Redesigning a nanobody against a phage gp6-like head-tail connector protein

The surface covered by this nanobody is almost entirely helical, with charged and polar side chains interspersed among greasy ones. It belongs to a phage gp6-like head-tail connector protein from an uncultured archaeon. Every structure and outcome described here is a computed prediction, and none has been checked by experiment.

Target sequence: MATIFNTPQDVERAIAVIEWSRQYMEMNQAHISKIEYVQASLLLLRRAAGTTADLPEDRAQLVASTLKNCIKFHDLNSAEPIDPAWVSSLPALQGVRADWF

Starting nanobody sequence: DVQLVESGGGLVQAGGSLRLSCAASGFTLSKYLTYWGRQAPGKGREWVSGISWYAGLKAYASSVKGRFTISRDNAKNTLYLQMNNLKPEDTALYYCVKREWIDDADRNTYEDIDYWGQGTQVTVSS

Here is the predicted structure of the unmutated complex.
């Protein structure tokens, strides 16, 4: 089991960030090849809402990869970036490759 | 009992502005992902803009980005869409939508359930 998040509120924020990417993809018919990863990550995190989302290692890797890529995607397409202090507070993201976009 | 009541539509000249409102009852807007969608005559439904429950993250369709602004007044439980620089292609019935997810443990997936308002008509003349 692996943990990416420090608090249940981090899980809630991660859901919102990944959901933003899902919305954008649906609204703009963009990057549809990534939609399955986005949907799988949302399922895992929504089921873990109210916890810190302790996941099997392969699931944790999927979620970390999805989240980091969705943060990048949001920041490329929005005037206001996701809070960098929050992103830095999640050390499990630091080695994660963000090359979907 | 979930209700979404849209208002503020009308006839407007190209280049003009309108502000749509969606009064929600039976649930707290700020706890759910909420959208504006639209449907032009003879076309499918299209998502226009959404606002998240957390931090108010806002998403826009590329066709409206820079012209439309979504916002939420939590005290009034009301969602807004400010539409500026309107174009004839913006002519549509505009809907307010609440999205809710349901876990489908049997299929190891989830389903989105969307609750739609009745819509408000926006007509943009050239």
């Amino acid at each position: 089991m692996a943990t990416i998040f420090n608090t249940p509120q981090d899980v809630e924020r991660a859901i919102a960030v990944i959901e933003w990417s899902r919305q954008y993809m649906e609204m703009n018919q963009a990057h549809i090849s990534k939609i399955e990863y986005v949907q799988a990550s949302l399922l895992l995190l929504r089921r873990a809402a109210g916890t810190t989302a302790d996941l099997p290692e392969d699931r944790a890797q999927l979620v970390a990869s999805t989240l980091k890529n969705c943060i990048k995607f949001h920041d490329l397409n929005s005037a206001e970036p996701i809070d960098p202090a929050w992103v830095s507070s999640l050390p499990a993201l630091q080695g994660v490759r963000a090359d979907w976009f | 009992d979930v209700q979404l009541v849209e208002s503020g539509g009308g006839l407007v000249q190209a280049g003009g502005s309108l502000r749509l409102s969606c009064a929600a009852s039976g649930f707290t807007l700020s706890k759910y992902l909420t959208y504006w969608g639209r449907q032009a005559p003879g076309k499918g439904r299209e998502w226009v803009s959404g606002i998240s429950w957390y931090a108010g993250l806002k998403a826009y369709a590329s066709s409206v980005k820079g012209r439309f602004t979504i916002s939420r007044d939590n005290a009034k439980n009301t969602l807004y869409l400010q539409m500026n620089n309107l174009k004839p292609e913006d002519t549509a019935l505009y809907y307010c939508v609440k999205r809710e997810w349901i876990d489908d443990a049997d299929r190891n997936t989830y389903e989105d359930i969307d609750y739609w308002g009745q819509g408000t008509q926006v007509t943009v003349s050239s």

Residues are numbered sequentially along each chain, without an antibody numbering scheme. Of the binder's variable loops, CDR1 lies over target E19, Q23 and M27, CDR2 runs from target E12 toward M27, and CDR3 spans target R22, E26 and the stretch from Q39 to R47. Each trial alters the binder and is compared with the parent sequence, meaning the best design up to that point.

Trial 1. D112Y replaces a CDR3 aspartate that forms a salt bridge with target R22. This variant is predicted to fall far short of the parent sequence in binding the target. It has no reliable bound arrangement, so no new contacts can be assigned. Tyrosine is bulky and neutral, and the likely cost is the loss of a compact negative partner for the arginine.

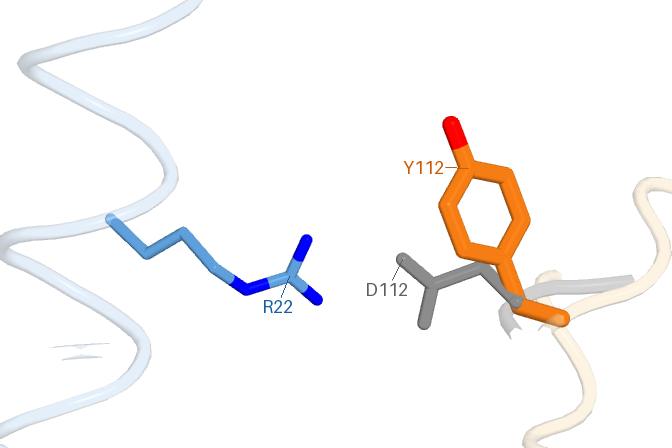
D112Y is laid onto the earlier design's pose near target R22, with the old side chain gray, the new one orange and target residues blue. Only one of the repeated predictions is pictured each time, with dashes for its possible hydrogen bonds; the description keeps to bonds found in a majority of the models.

Trial 2. Y35R changes a CDR1 tyrosine that rests against target Q23 and M27. For this variant, the predicted strength of binding shrinks sharply, and the model cannot place the binder with confidence. An aromatic ring offers methionine a broad, mostly nonpolar face, which a flexible, charged arginine probably cannot reproduce.

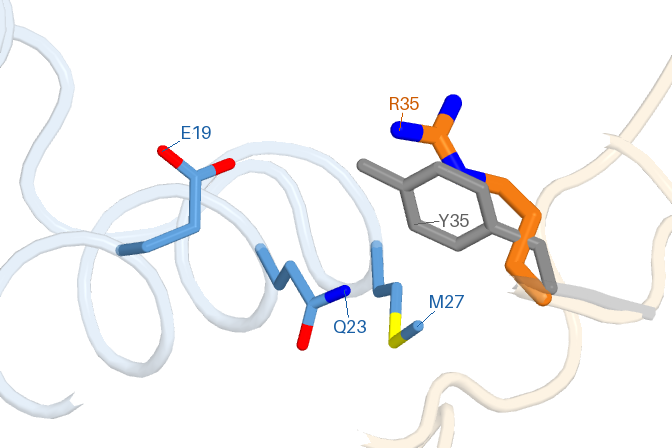
Y35R is overlaid on the earlier pose beside target E19, Q23 and M27.

Trial 3. Y54N/Y110F alters two tyrosines. Y54, in CDR2, hydrogen-bonds to target R13 and lies against R13 and A16, while Y110, in CDR3, covers target Q39 and L43. When the pair is introduced, the modelled complex is much weaker and its geometry uncertain. Asparagine gives up the ring at one site and phenylalanine the hydroxyl at the other, and either loss could be responsible.

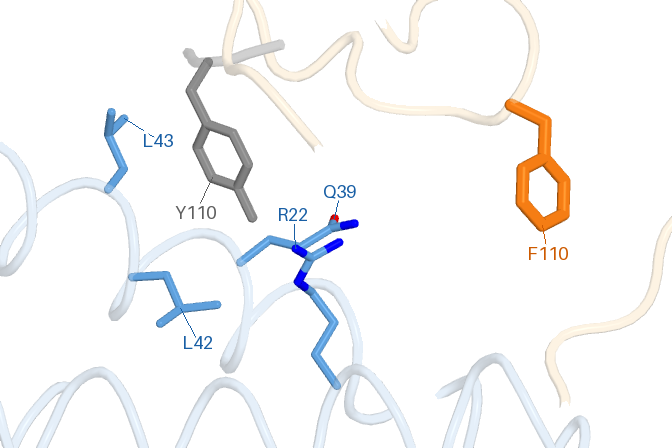
Y110F is overlaid on the earlier pose among target R22, Q39, L42 and L43.

Trial 4. Y54V/D104L again replaces the tyrosine beside target R13 and A16, along with a CDR3 aspartate that only grazes target R47. Binding is expected to decrease greatly relative to the parent sequence, and no dependable complex emerges. Valine lacks tyrosine's reach and hydroxyl, while leucine removes a negative charge near an arginine. Suspicion of position 54 grows, but neither trial isolates it.

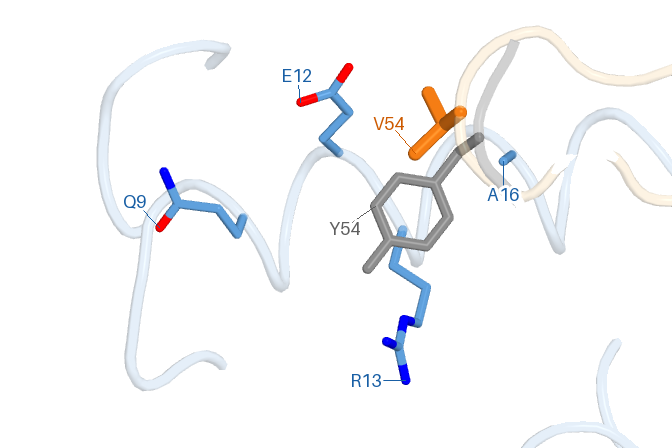
Y54V is overlaid on the earlier pose near target Q9, E12, R13 and A16.

Trial 5. N108H/D112M changes the CDR3 asparagine that hydrogen-bonds to target R47 and the aspartate paired with target R22. With these changes, the binder is predicted to hold the target far more loosely, in no well-defined position. Methionine, like tyrosine in trial 1, cannot form the salt bridge. That may be explanation enough, although the histidine could also contribute.

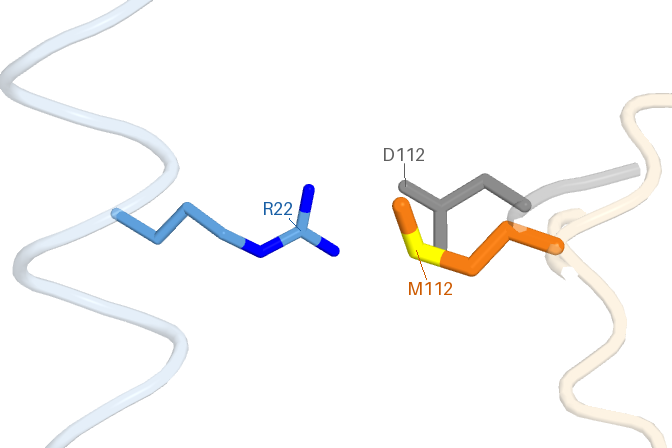
D112M is overlaid on the earlier pose next to target R22.

Trial 6. R99Q removes a CDR3 arginine that forms a salt bridge with target E26 but also sits close to the like-charged target R22. On the prediction, I'd call this change a heavy loser for binding. The variant's placement is too uncertain to yield contacts. Glutamine relieves the repulsion and sacrifices the salt bridge, so the attraction to E26 appears to be worth more.

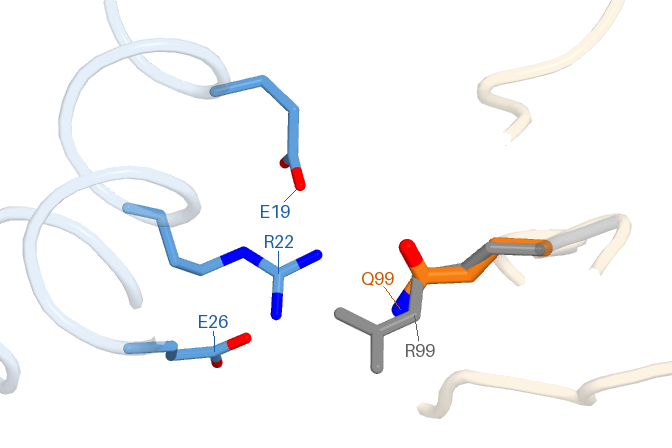
R99Q is overlaid on the earlier pose near target E19, R22 and E26.

Trial 7. N108L changes, on its own, the asparagine that hydrogen-bonds to target R47. The variant underperforms the parent sequence by a wide margin in predicted binding, and no trustworthy interface is found. Leucine is roughly the size of asparagine but has no side-chain oxygen to accept a hydrogen bond from arginine. Polarity, then, probably matters at this position.

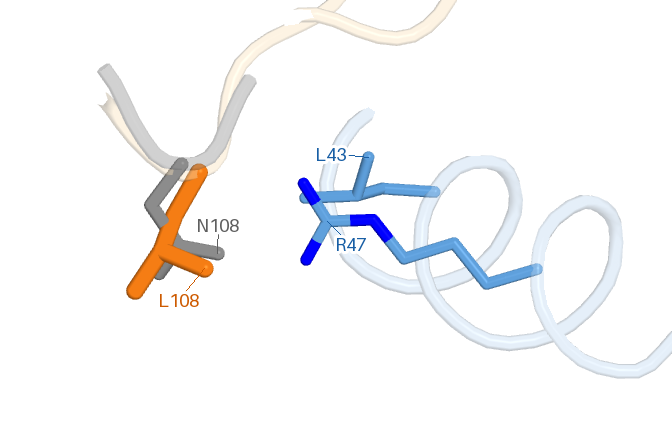
N108L is shown with target L43 and R47.

Trial 8. T109W enlarges a CDR3 threonine that makes only glancing contact with target L43 and R47. Computed binding strength drops steeply, leaving the docking uncertain. The old contacts are too light to explain this. Tryptophan may crowd the site, or it may disturb the loop between binder N108 and Y110, both of which touch the target.

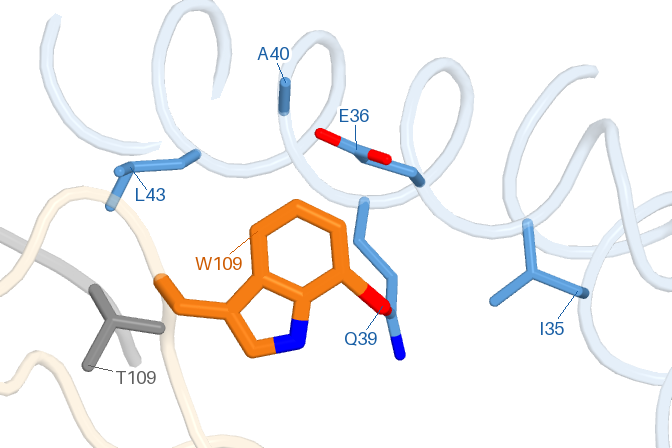
T109W is shown near target I35, E36, Q39, A40 and L43.

Trial 9. T34M changes a CDR1 threonine that has no consistent contact with the target. When it is introduced, the predicted complex is tighter, and T34M joins the parent sequence. The methionine makes no lasting contact either, so the interface does not explain the gain. This position usually points into a nanobody's core, where methionine is common, and better internal packing may steady the neighboring residues 33 and 35.

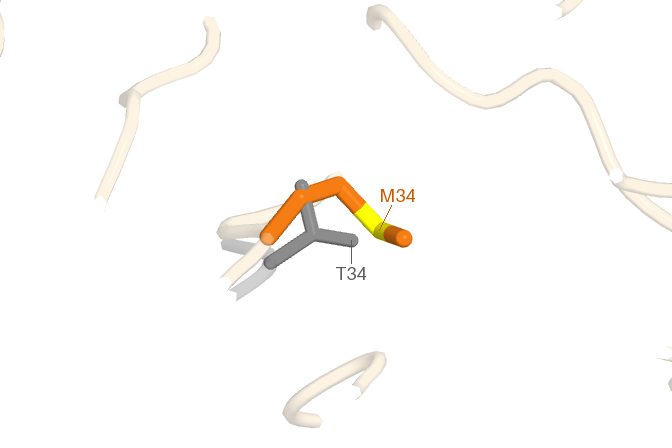
T34M is shown with no target residue close enough to draw.

Trial 10. T109V returns to the threonine that brushes target L43 and R47, this time exchanging its hydroxyl for a methyl group. Binding is expected to decline markedly relative to the parent sequence, and the model settles on no convincing complex. Valine has nearly the shape of threonine, so bulk cannot be the common cause here and in trial 8. Both replacements lose the hydroxyl, which may help shape CDR3, though the target contacts do not establish this.

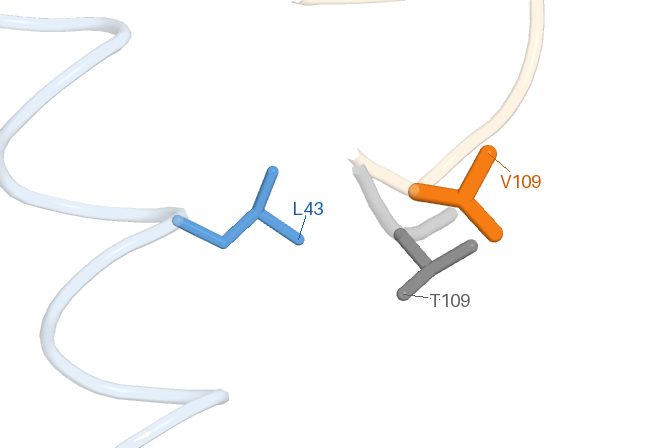
T109V is shown beside target L43.

Trial 11. L33D replaces a CDR1 leucine that leans against target E19 and Q23. The resulting binder is predicted to grip the target more tightly, and L33D is carried forward with T34M. The new aspartate lies near the like-charged E19, which by itself should be unfavorable. Elsewhere, binder Y35 gains a hydrogen bond to target Q23, and binder W53 and Y54 come to rest against target E12. Both rings leave target A16, and W53 also leaves I15. The benefit may come from this resettling around a smaller side chain, since the aspartate's own contact does not account for it.

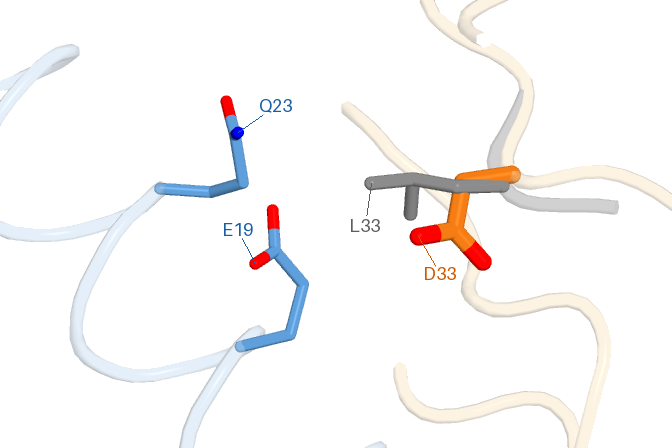
L33D is shown with target E19 and Q23.

Trial 12. R99N/D103A changes two charged CDR3 residues. R99 now hydrogen-bonds to target Q23 as well as pairing with E26 near R22, and D103 lies against target R47 in a salt bridge. I'd judge the combination a major loser for predicted binding, and it yields no credible bound structure. Losing the charge at 99 fits the result of trial 6, so the separate cost of D103A remains unknown.

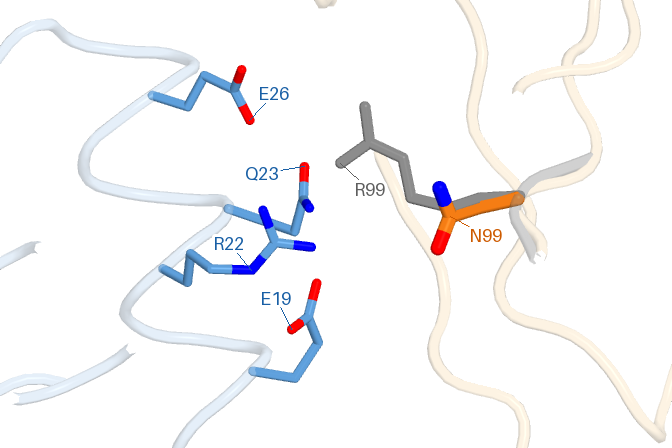
R99N is overlaid on the earlier pose near target E19, R22, Q23 and E26.

Trial 13. Y54R/A59G alters the tyrosine now resting on target E12 and R13, and an alanine, also in CDR2, that nestles against target W20 and M27. In the model, this variant binds far less well than the parent sequence, and its position is unresolved. Arginine could pair with E12, but it also brings positive charge toward R13 and gives up the ring. Glycine removes a methyl group from a hydrophobic contact and loosens the backbone. The two effects cannot be separated.

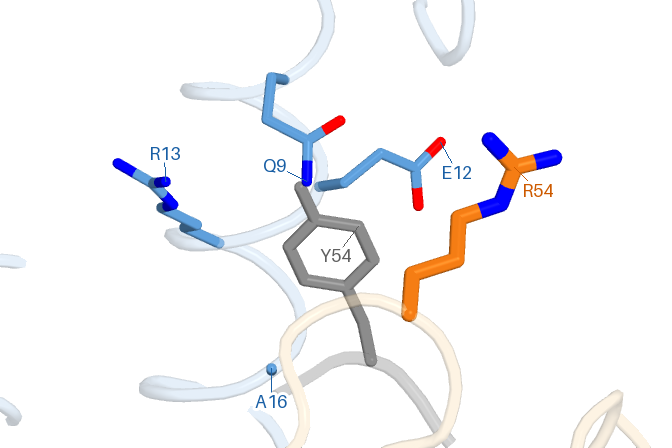
Y54R is shown near target Q9, E12, R13 and A16.

Trial 14. Y35S shortens the tyrosine that lies against target Q23 and M27 and now hydrogen-bonds to Q23. Predicted binding strength diminishes greatly, with no clear mode of docking. Serine keeps a hydroxyl but holds it much nearer the backbone. Since long arginine and short serine both fare poorly, the site probably needs the ring's shape and surface.

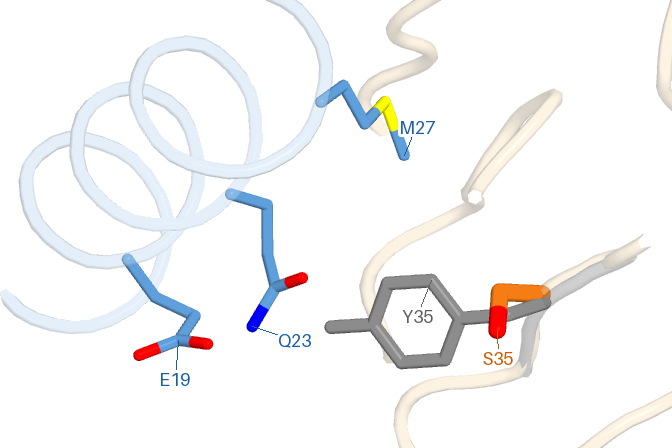
Y35S is overlaid on the earlier pose beside target E19, Q23 and M27.

Trial 15. L29F/S52T changes a CDR1 leucine with no persistent target contact and a CDR2 serine that just reaches target A16. With both in place, the modelled complex is tighter, and both enter the parent sequence. F29 stays out of the interface, while T52 fits against target A16 and E19. Threonine's extra methyl group may fill a small gap, and phenylalanine may support CDR1 from within, but neither can be credited alone.

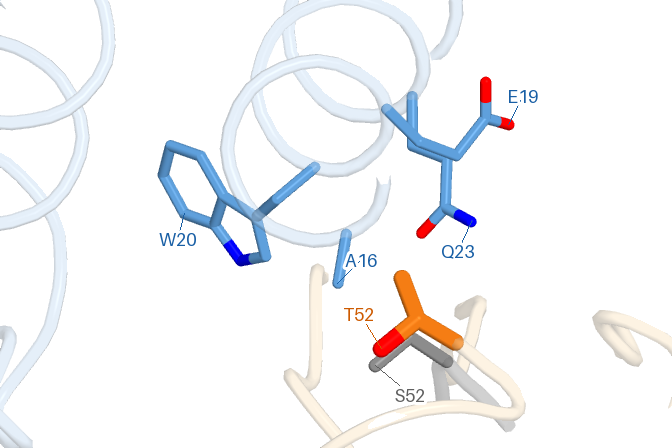
S52T is shown with target A16, E19, W20 and Q23.

Trial 16. W53F/R99N replaces the CDR2 tryptophan lying against target E12 and the arginine that pairs with target E26 near R22. Binding is expected to fall well below that of the parent sequence, and the contacts cannot be determined. Every variant lacking the charge at 99 has behaved this way, so the trial says little about whether the smaller ring at 53 is tolerable.

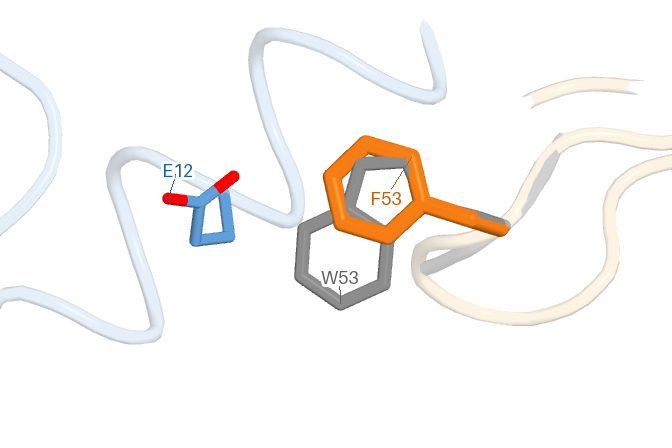
W53F is overlaid on the earlier pose next to target E12.

The best design overall is that of trial 15, carrying L29F/L33D/T34M/S52T. It is predicted to bind far better than the starting nanobody, with a confidently modelled interface.

Final nanobody sequence: DVQLVESGGGLVQAGGSLRLSCAASGFTFSKYDMYWGRQAPGKGREWVSGITWYAGLKAYASSVKGRFTISRDNAKNTLYLQMNNLKPEDTALYYCVKREWIDDADRNTYEDIDYWGQGTQVTVSS

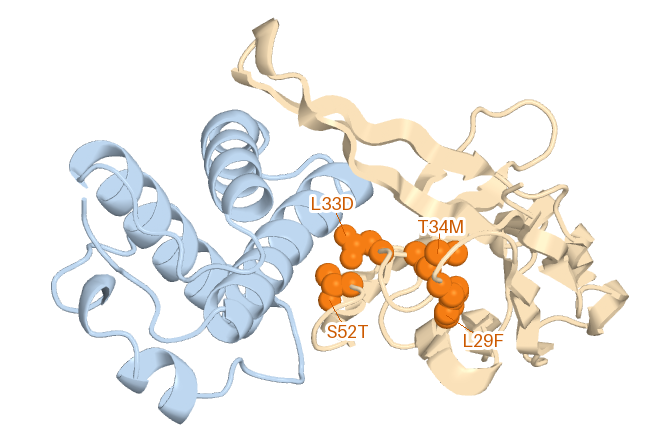
The whole final complex is shown with the target pale blue, the binder pale orange and the side chains that differ from the start as orange spheres.

Against this target, the predictions favor a binder that answers exposed charges with complementary side chains. In CDR3, that means aspartate at 112 for target R22, arginine at 99 for target E26, and asparagine at 108 for target R47. Threonine is preferred at 109 despite its light contact. Binder D103 also pairs with R47, and Y110 covers target Q39, L42 and L43 while hydrogen-bonding to R22, though neither was changed alone.

In CDR1 and CDR2, the predictions favor tyrosine at 35, which lies against target M27 and in the final model hydrogen-bonds to E19 and Q23. The evidence for tyrosine at 54, over target E12 and R13, comes only from paired changes. Binder L57 and A59 provide nonpolar cover for target W20. Binder W47 against target M27, W101 against R46, and the hydrogen bonds from binder Y60 and S62 to target N28 also belong to the interface but were never varied.

The predicted gains come from the base of the loops and their supporting residues: aspartate at 33, methionine at 34, and phenylalanine at 29 together with threonine at 52. The changes to avoid are those that neutralize the salt bridges at 99 and 112, remove the ring at 35, or put hydrophobic side chains at 108 and 109.